The target is ORF 95.

Target sequence: MTTLGEMIRKHREDLLQASDTFEDVLYAEAKESSKTPYGAIMTLKKAKGDLPDSYAGTKEDIISYALASKEIDNVINRIRSEALKRVWEDEDAAQ

Starting minibinder sequence: SAMTKEEARALALEKVREVKAKARAKGKSVSPIFAVLAMRPVLILIGLGFSAEEMRRLMREAKKILKEKP

The two are predicted to dock like this:
């Protein structure tokens, strides 16, 4: 028998997995949009700025856009981290 | 009652057409990234179970819509 607490945890886990899936798609599309990490980040920043105002839609739209804004930030941070790691690795390899 | 994945996909793609039409009315284009963001509210309501592969397929369909000539 599944308890109410277990059902709530399962639902939360499903939402987090869906968010991770959206981040992976955003990451892939951002990388396709530009030859450089800076260009990919600028594309993501433009898309974030084009999101509707938090007061502009249904309650579900507003919540979804707020989460999307956080997901975009996560993807930007991922791209920055990868770019910085690559620079350090390249310098090490040249030595 | 519950919406199927096929119905959710159709609604999500209709959202892409809607944002494309609105952008075109303003003389602008829609990026693939913004198409993902436009579809997200529909997918959250029913599509929390979409796999990564299903999302990639949906993105291919969305990109076809974005590339269609007026």
């Amino acid at each position: 028998m599944t308890t109410l607490g277990e059902m709530i945890r399962k639902h939360r886990e499903d939402l987090l997995q869906a968010s991770d899936t959206f981040e992976d798609v955003l990451y892939a599309e951002a990388k396709e949009s530009s030859k450089t990490p800076y260009g990919a980040i600028m594309t993501l920043k433009k898309a974030k700025g084009d999101l509707p105002d938090s007061y502009a839609g249904t309650k579900e739209d507003i919540i979804s856009y707020a989460l999307a804004s956080k997901e975009i930030d996560n993807v930007i941070n991922r791209i920055r981290s990868e770019a910085l790691k690559r620079v350090w690795e390249d310098e090490d390899a040249a030595q | 009652s519950a919406m199927t994945k096929e119905e959710a996909r159709a609604l999500a793609l209709e959202k892409v057409r809607e944002v494309k039409a609105k952008a075109r009315a303003k003389g602008k284009s829609v990026s693939p990234i913004f198409a993902v963001l436009a579809m997200r509210p529909v997918l959250i309501l029913i599509g929390l179970g979409f796999s990564a592969e299903e999302m990639r397929r949906l993105m291919r369909e969305a990109k076809k819509i974005l590339k269609e000539k007026p």

All structures and binding effects described here are computed estimates, and none has been tested by experiment.

## Leu37His and Leu48Phe

Binder Leu37, in helix 2, rests against target Ala47, Leu51 and Ile72, while the binder's loop residue Leu48 grazes target Asp14 and Ala18. What do Leu37His and Leu48Phe do together?

The variant scores below the start, which remains the running best. No reliable bound structure emerges. Polar histidine may suit that hydrophobic patch poorly, though either swap could be responsible.

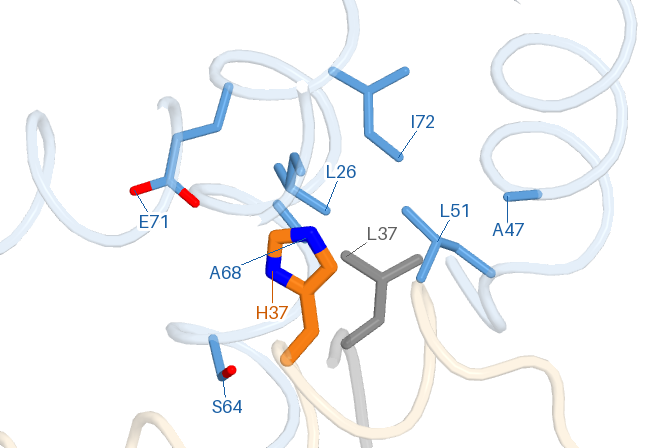
Leu37His near target Ala47, Leu51 and Ile72, with the old side chain gray, the new one orange and target residues blue. Only one of the repeated predictions is pictured each time, with dashes for its possible hydrogen bonds; a bond that most other predictions lack is treated as absent in the text.

## Lys63Asn

Binder Lys63, in helix 3, forms salt bridges with target Glu29 and Glu32. How does Lys63Asn fare?

Computed binding goes down, so lysine stays. The binder cannot be placed with confidence, but a short, neutral asparagine presumably cannot replace the attraction between lysine and the glutamates.

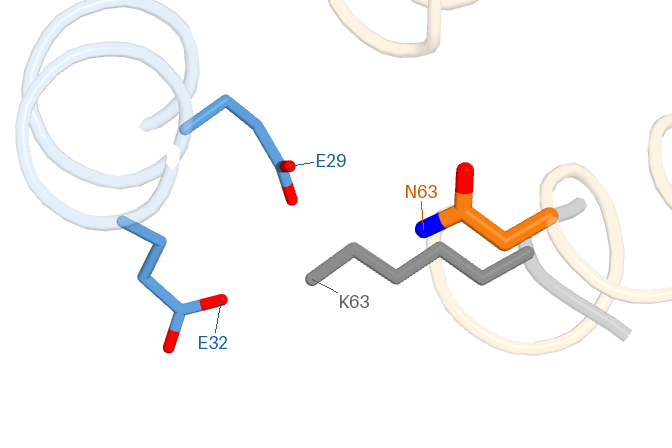
Lys63Asn with target Glu29 and Glu32.

## Leu43Ile

Binder Leu43, in helix 2, makes no consistent contact with the target. Does Leu43Ile matter?

The variant scores about level with the running best and is not kept. Isoleucine finds no lasting partner either, and binder Met59 loses touch with target Val25. The similarity of the two side chains probably explains the tolerance.

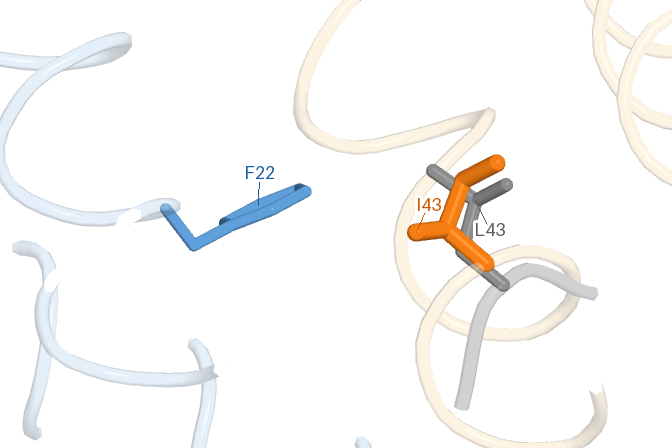
Leu43Ile with target Phe22.

## Arg40Ile and Pro41Asn

In helix 2, binder Arg40 lies against target Phe22 and Ala68, hydrogen-bonds to Ser64 and forms a salt bridge with Glu71. Binder Pro41 brushes that same serine. What follows from Arg40Ile with Pro41Asn?

The calculation strongly disfavors the pair, and both are dropped. There is no dependable pose to inspect. Isoleucine cannot make arginine's polar bonds, a plausible cost, but replacing proline may also alter the helix.

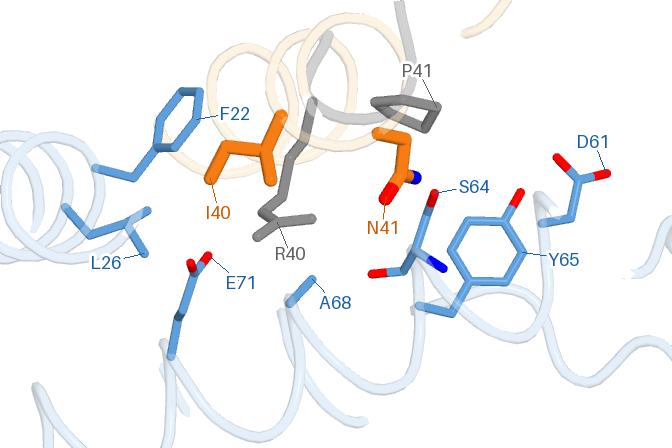
Arg40Ile and Pro41Asn near target Phe22, Ser64, Ala68 and Glu71.

## Ile46Pro

Binder Ile46 sits in the loop after helix 2, with no regular partner on the target. What does Ile46Pro do?

Computed binding goes up sharply, making this variant the running best. Proline settles against target His11, while binder Met59 loses its contact with target Val25. Because its ring restricts the backbone, proline may hold the loop in a shape that fits the target.

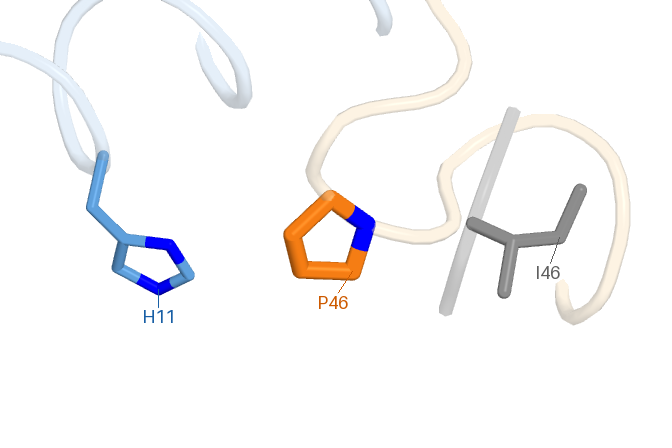
Ile46Pro with target His11, the old binder superimposed on the new pose.

## Phe34Leu

Binder Phe34, in helix 2, leans on target Asp50 and Leu51. How does Phe34Leu compare?

Computed binding hardly moves, and phenylalanine stays. Leucine only skims target Asp50, and binder Val36 loses target Leu26. The aromatic ring's contacts seem to contribute little.

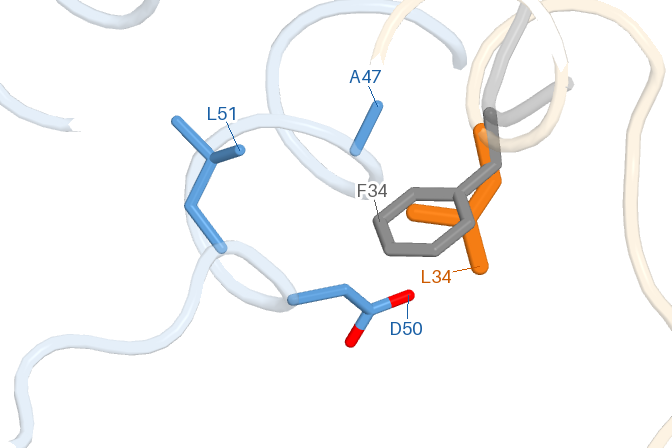
Phe34Leu with target Ala47, Asp50 and Leu51.

## Ile33Ser

Binder Ile33, in helix 2, nestles among target Leu26, Glu29, Ala30, Leu44 and Ala47. What happens with Ile33Ser?

The swap is expected neither to help nor to hurt, and is not kept. Serine holds no lasting contact, binder Val36 loses target Leu26, and binder Lys63 loses its bridge to target Glu32. New interactions may compensate: target Asp61 gains a salt bridge with binder Lys15 and contact with binder Pro41, and the backbone of binder Ala38 hydrogen-bonds to target Tyr65.

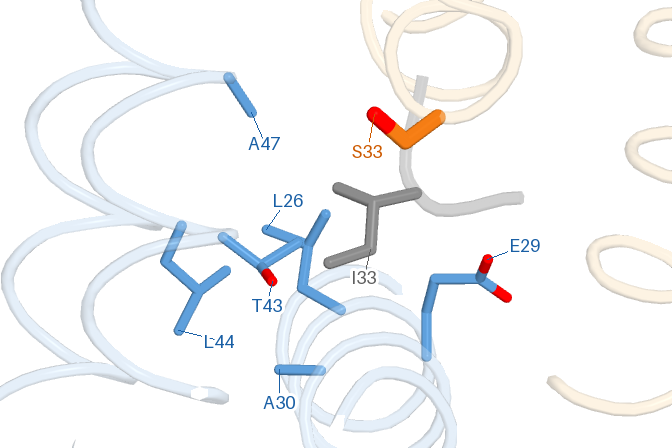
Ile33Ser near target Leu26, Glu29, Ala30, Leu44 and Ala47.

## Met55Gln

Binder Met55, in helix 3, touches target Thr21, Phe22 and Val25. Does Met55Gln shift the prediction?

The calculation shows no real preference, so methionine stays. The more polar glutamine retains only target Val25, suggesting that the other contacts carry little weight.

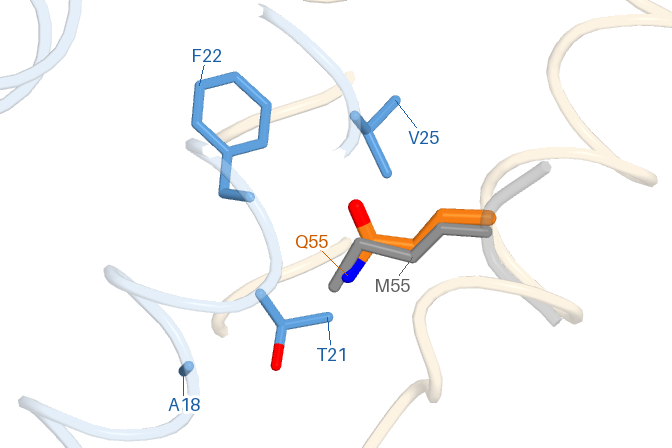
Met55Gln with target Ala18, Thr21, Phe22 and Val25.

## Gly49Asn

The binder's loop residue Gly49 has no persistent target contact. What comes of adding a side chain through Gly49Asn?

Computed binding is essentially unchanged, and glycine remains. Asparagine just reaches target Asp14, while binder Met55 loses target Thr21. Both changes are probably too marginal to matter.

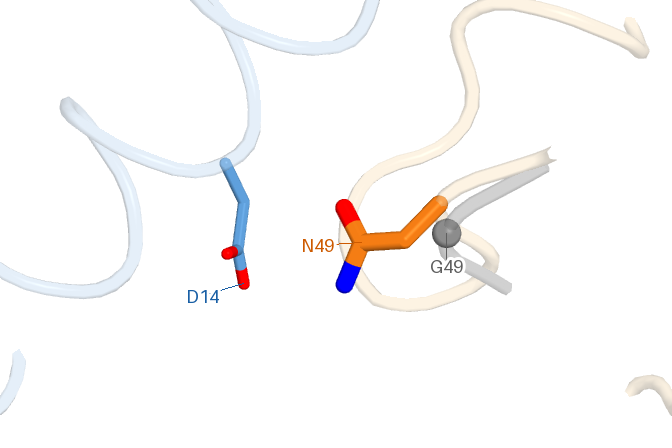
Gly49Asn with target Asp14.

## Arg40Tyr and Phe50Asp

In the running best, binder Arg40 touches target Phe22 and Ala68 and pairs with Glu71. The binder's loop residue Phe50 grazes target Thr21. Where does Arg40Tyr with Phe50Asp land?

It scores far below the running best and is set aside. Tyrosine contacts target Phe22, Ser64, Leu67, Ala68 and Glu71 without a salt bridge, and aspartate brushes target Gln17 and Thr21. Binder Pro41 gains target Ser64, but binder Pro46 loses target His11. The missing bridge, the lost loop contact or added negative charge near an acidic target could each contribute.

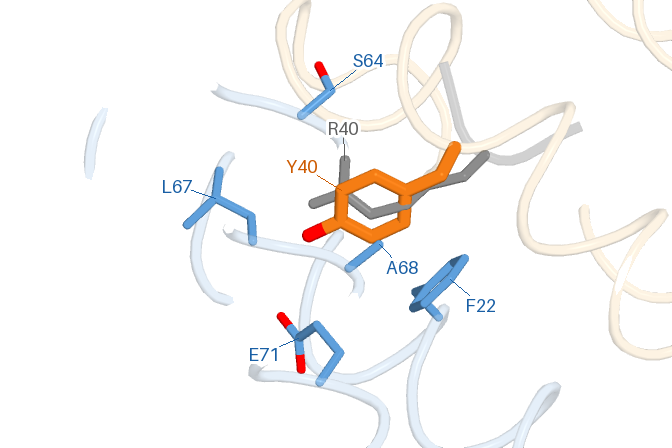
Arg40Tyr with target Phe22, Ser64, Leu67, Ala68 and Glu71.

## Met59Leu

Binder Met59, in helix 3, lies against target Glu29. What is the effect of Met59Leu?

The calculation favors it, and it joins Pro46 in the running best. Leucine keeps the same partner, while contacts form between binder Pro32 and target Glu29, binder Arg40 and target Glu71, and binder Arg56 and target Val25. The less flexible leucine may help its surroundings seat more closely.

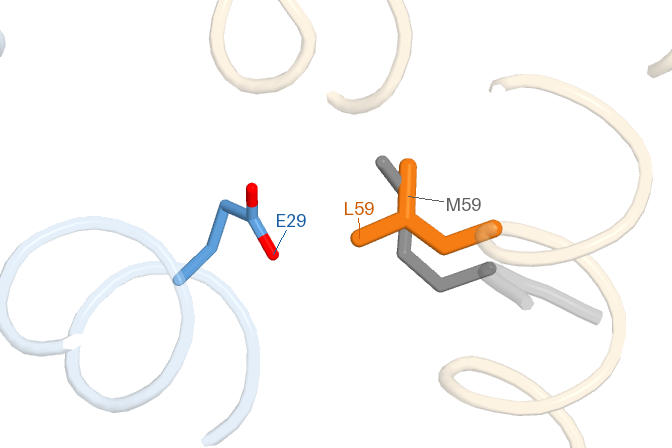
Met59Leu with target Glu29.

## Ser51Gln and Lys63Ser

The binder's loop residue Ser51 lightly meets target Thr21, and binder Lys63 still bridges target Glu29 and Glu32. How do Ser51Gln and Lys63Ser fare together?

They are expected to hurt, and neither is kept. Glutamine keeps the faint contact, but serine finds no stable partner. Binder Arg56 takes over both salt bridges, and binder Pro32 loses target Glu29. Given the Lys63Asn result, losing lysine is the likelier cause, with arginine apparently an incomplete substitute.

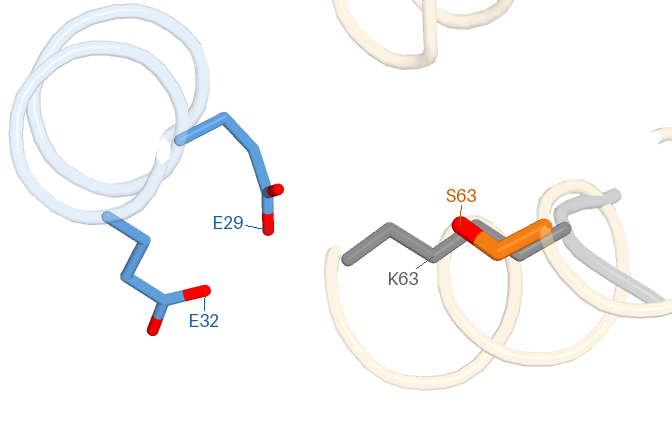
Lys63Ser with target Glu29 and Glu32.

## Ile33Leu

Binder Ile33 still sits among target Leu26, Glu29, Ala30, Leu44 and Ala47. What if Ile33Leu moves its branch point?

The variant roughly ties with the running best, so isoleucine stays. Leucine keeps those partners and adds target Thr43. Since serine also makes little difference, the extent of packing here seems a poor guide to computed binding.

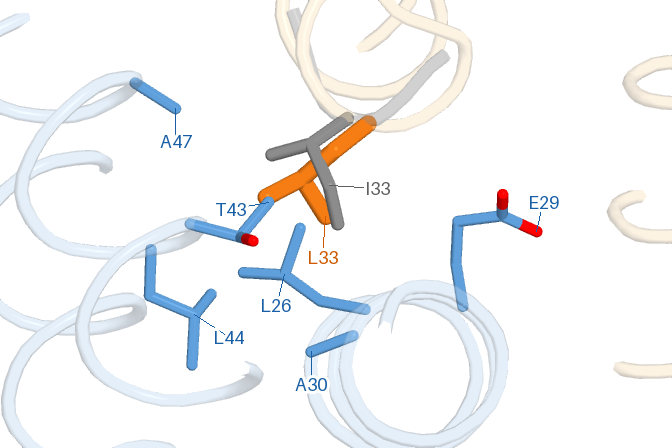
Ile33Leu with target Leu26, Glu29, Ala30, Thr43, Leu44 and Ala47.

## Phe50Gln

Binder Phe50 makes only glancing contact with target Thr21. What does Phe50Gln do?

Computed binding goes down, and the swap is dropped. Glutamine grazes the same threonine, but packing is lost between binder Phe34 and target Leu51, binder Arg40 and target Glu71, and binder Met55 and target Phe22. The ring may support the binder's own fold, which would also fit the result for the variant containing Phe50Asp.

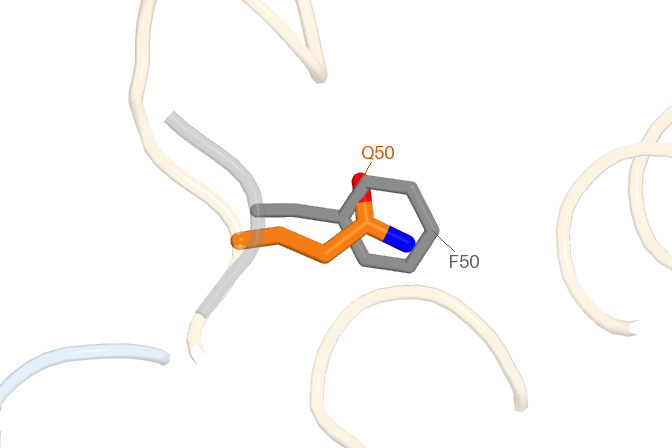
Phe50Gln, with no target residue near enough to draw.

## Val36Leu and Arg40His

In helix 2, binder Val36 touches target Phe22. Binder Arg40 lies against target Phe22, Leu67, Ala68 and Glu71, its salt bridge partner. What results from Val36Leu with Arg40His?

This variant scores above the running best and replaces it. Leucine spans target Phe22, Val25 and Leu26. Histidine keeps arginine's packing partners, adds target Ser64, and exchanges the salt bridge for hydrogen bonds to target Glu71 and to the side chain and backbone of Ser64.

Elsewhere, binder Pro41 gains target Ser64, binder Ile44 shifts from target Ala18 to Leu15, and binder Pro32 loses target Glu29. Broader hydrophobic cover and the hydrogen bonds may both help, but their shares cannot be separated.

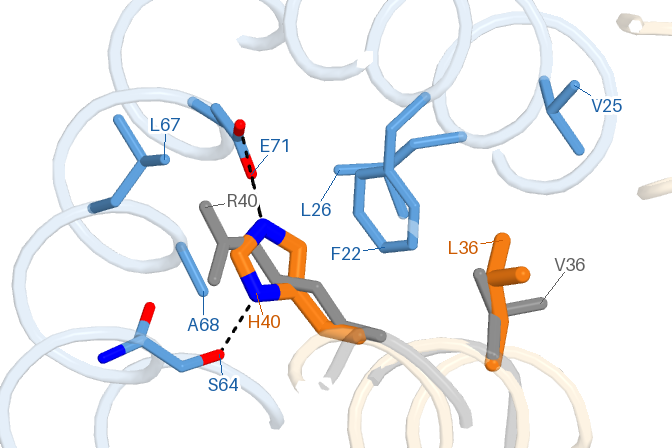
Arg40His and Val36Leu near target Phe22, Val25, Leu26, Ser64 and Glu71.

## Leu36Ile and His40Gln

Binder Leu36 now covers target Phe22, Val25 and Leu26, while binder His40 links target Ser64 and Glu71. How does Leu36Ile with His40Gln compare?

The pair is disfavored by the calculation and is not kept. Isoleucine misses target Leu26, and glutamine keeps a hydrogen bond to target Glu71 but loses Ser64 and Leu67. Binder Leu37 loses target Leu51, although binder Ile44 gains target Ala18, Phe22 and Leu67. Reduced reach at position 36, the lost serine bonds or both may be responsible.

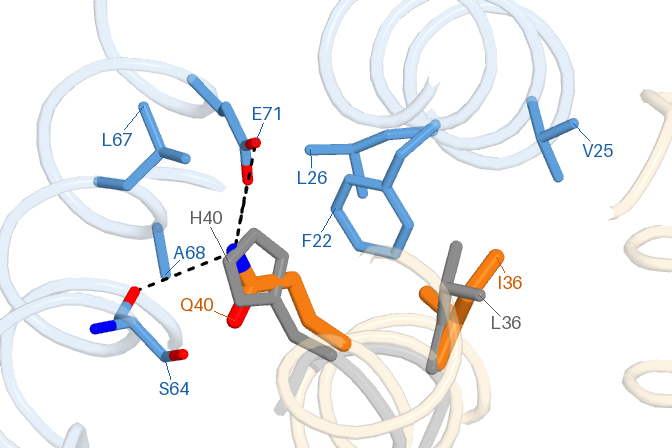
His40Gln and Leu36Ile near target Phe22, Val25, Leu26, Ser64 and Glu71.

## The final design

The overall best carries Val36Leu, Arg40His, Ile46Pro and Met59Leu. It scores far above the start, and its interface is predicted with confidence.

Final sequence: SAMTKEEARALALEKVREVKAKARAKGKSVSPIFALLAMHPVLILPGLGFSAEEMRRLLREAKKILKEKP

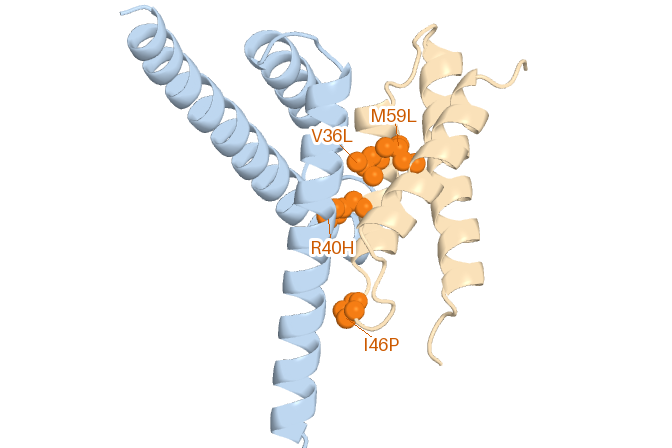
The final complex, with the target pale blue, the binder pale orange and side chains that differ from the start as orange spheres.

## What this target wants

The predictions favor a binder whose helix 2 combines hydrophobic cover with well-placed polar bonds. Leucines at binder positions 36 and 37 cover target Phe22, Val25, Leu26, Ala47, Leu51 and Ile72. At position 40, they favor histidine bonding to target Ser64 and Glu71, at least alongside binder Leu36.

They also favor proline at binder position 46 against target His11, leucine at 59, a positive lysine at 63 facing target Glu29, and phenylalanine at 50, possibly as internal support. Binder positions 33, 34, 43, 49 and 55 tolerate the swaps tried.

The calculations argue against short neutral side chains at binder position 63 and polar ones at 50. With less certainty, because the swaps come in pairs, they also discourage histidine at 37 and side chains at 40 that pack without making polar bonds.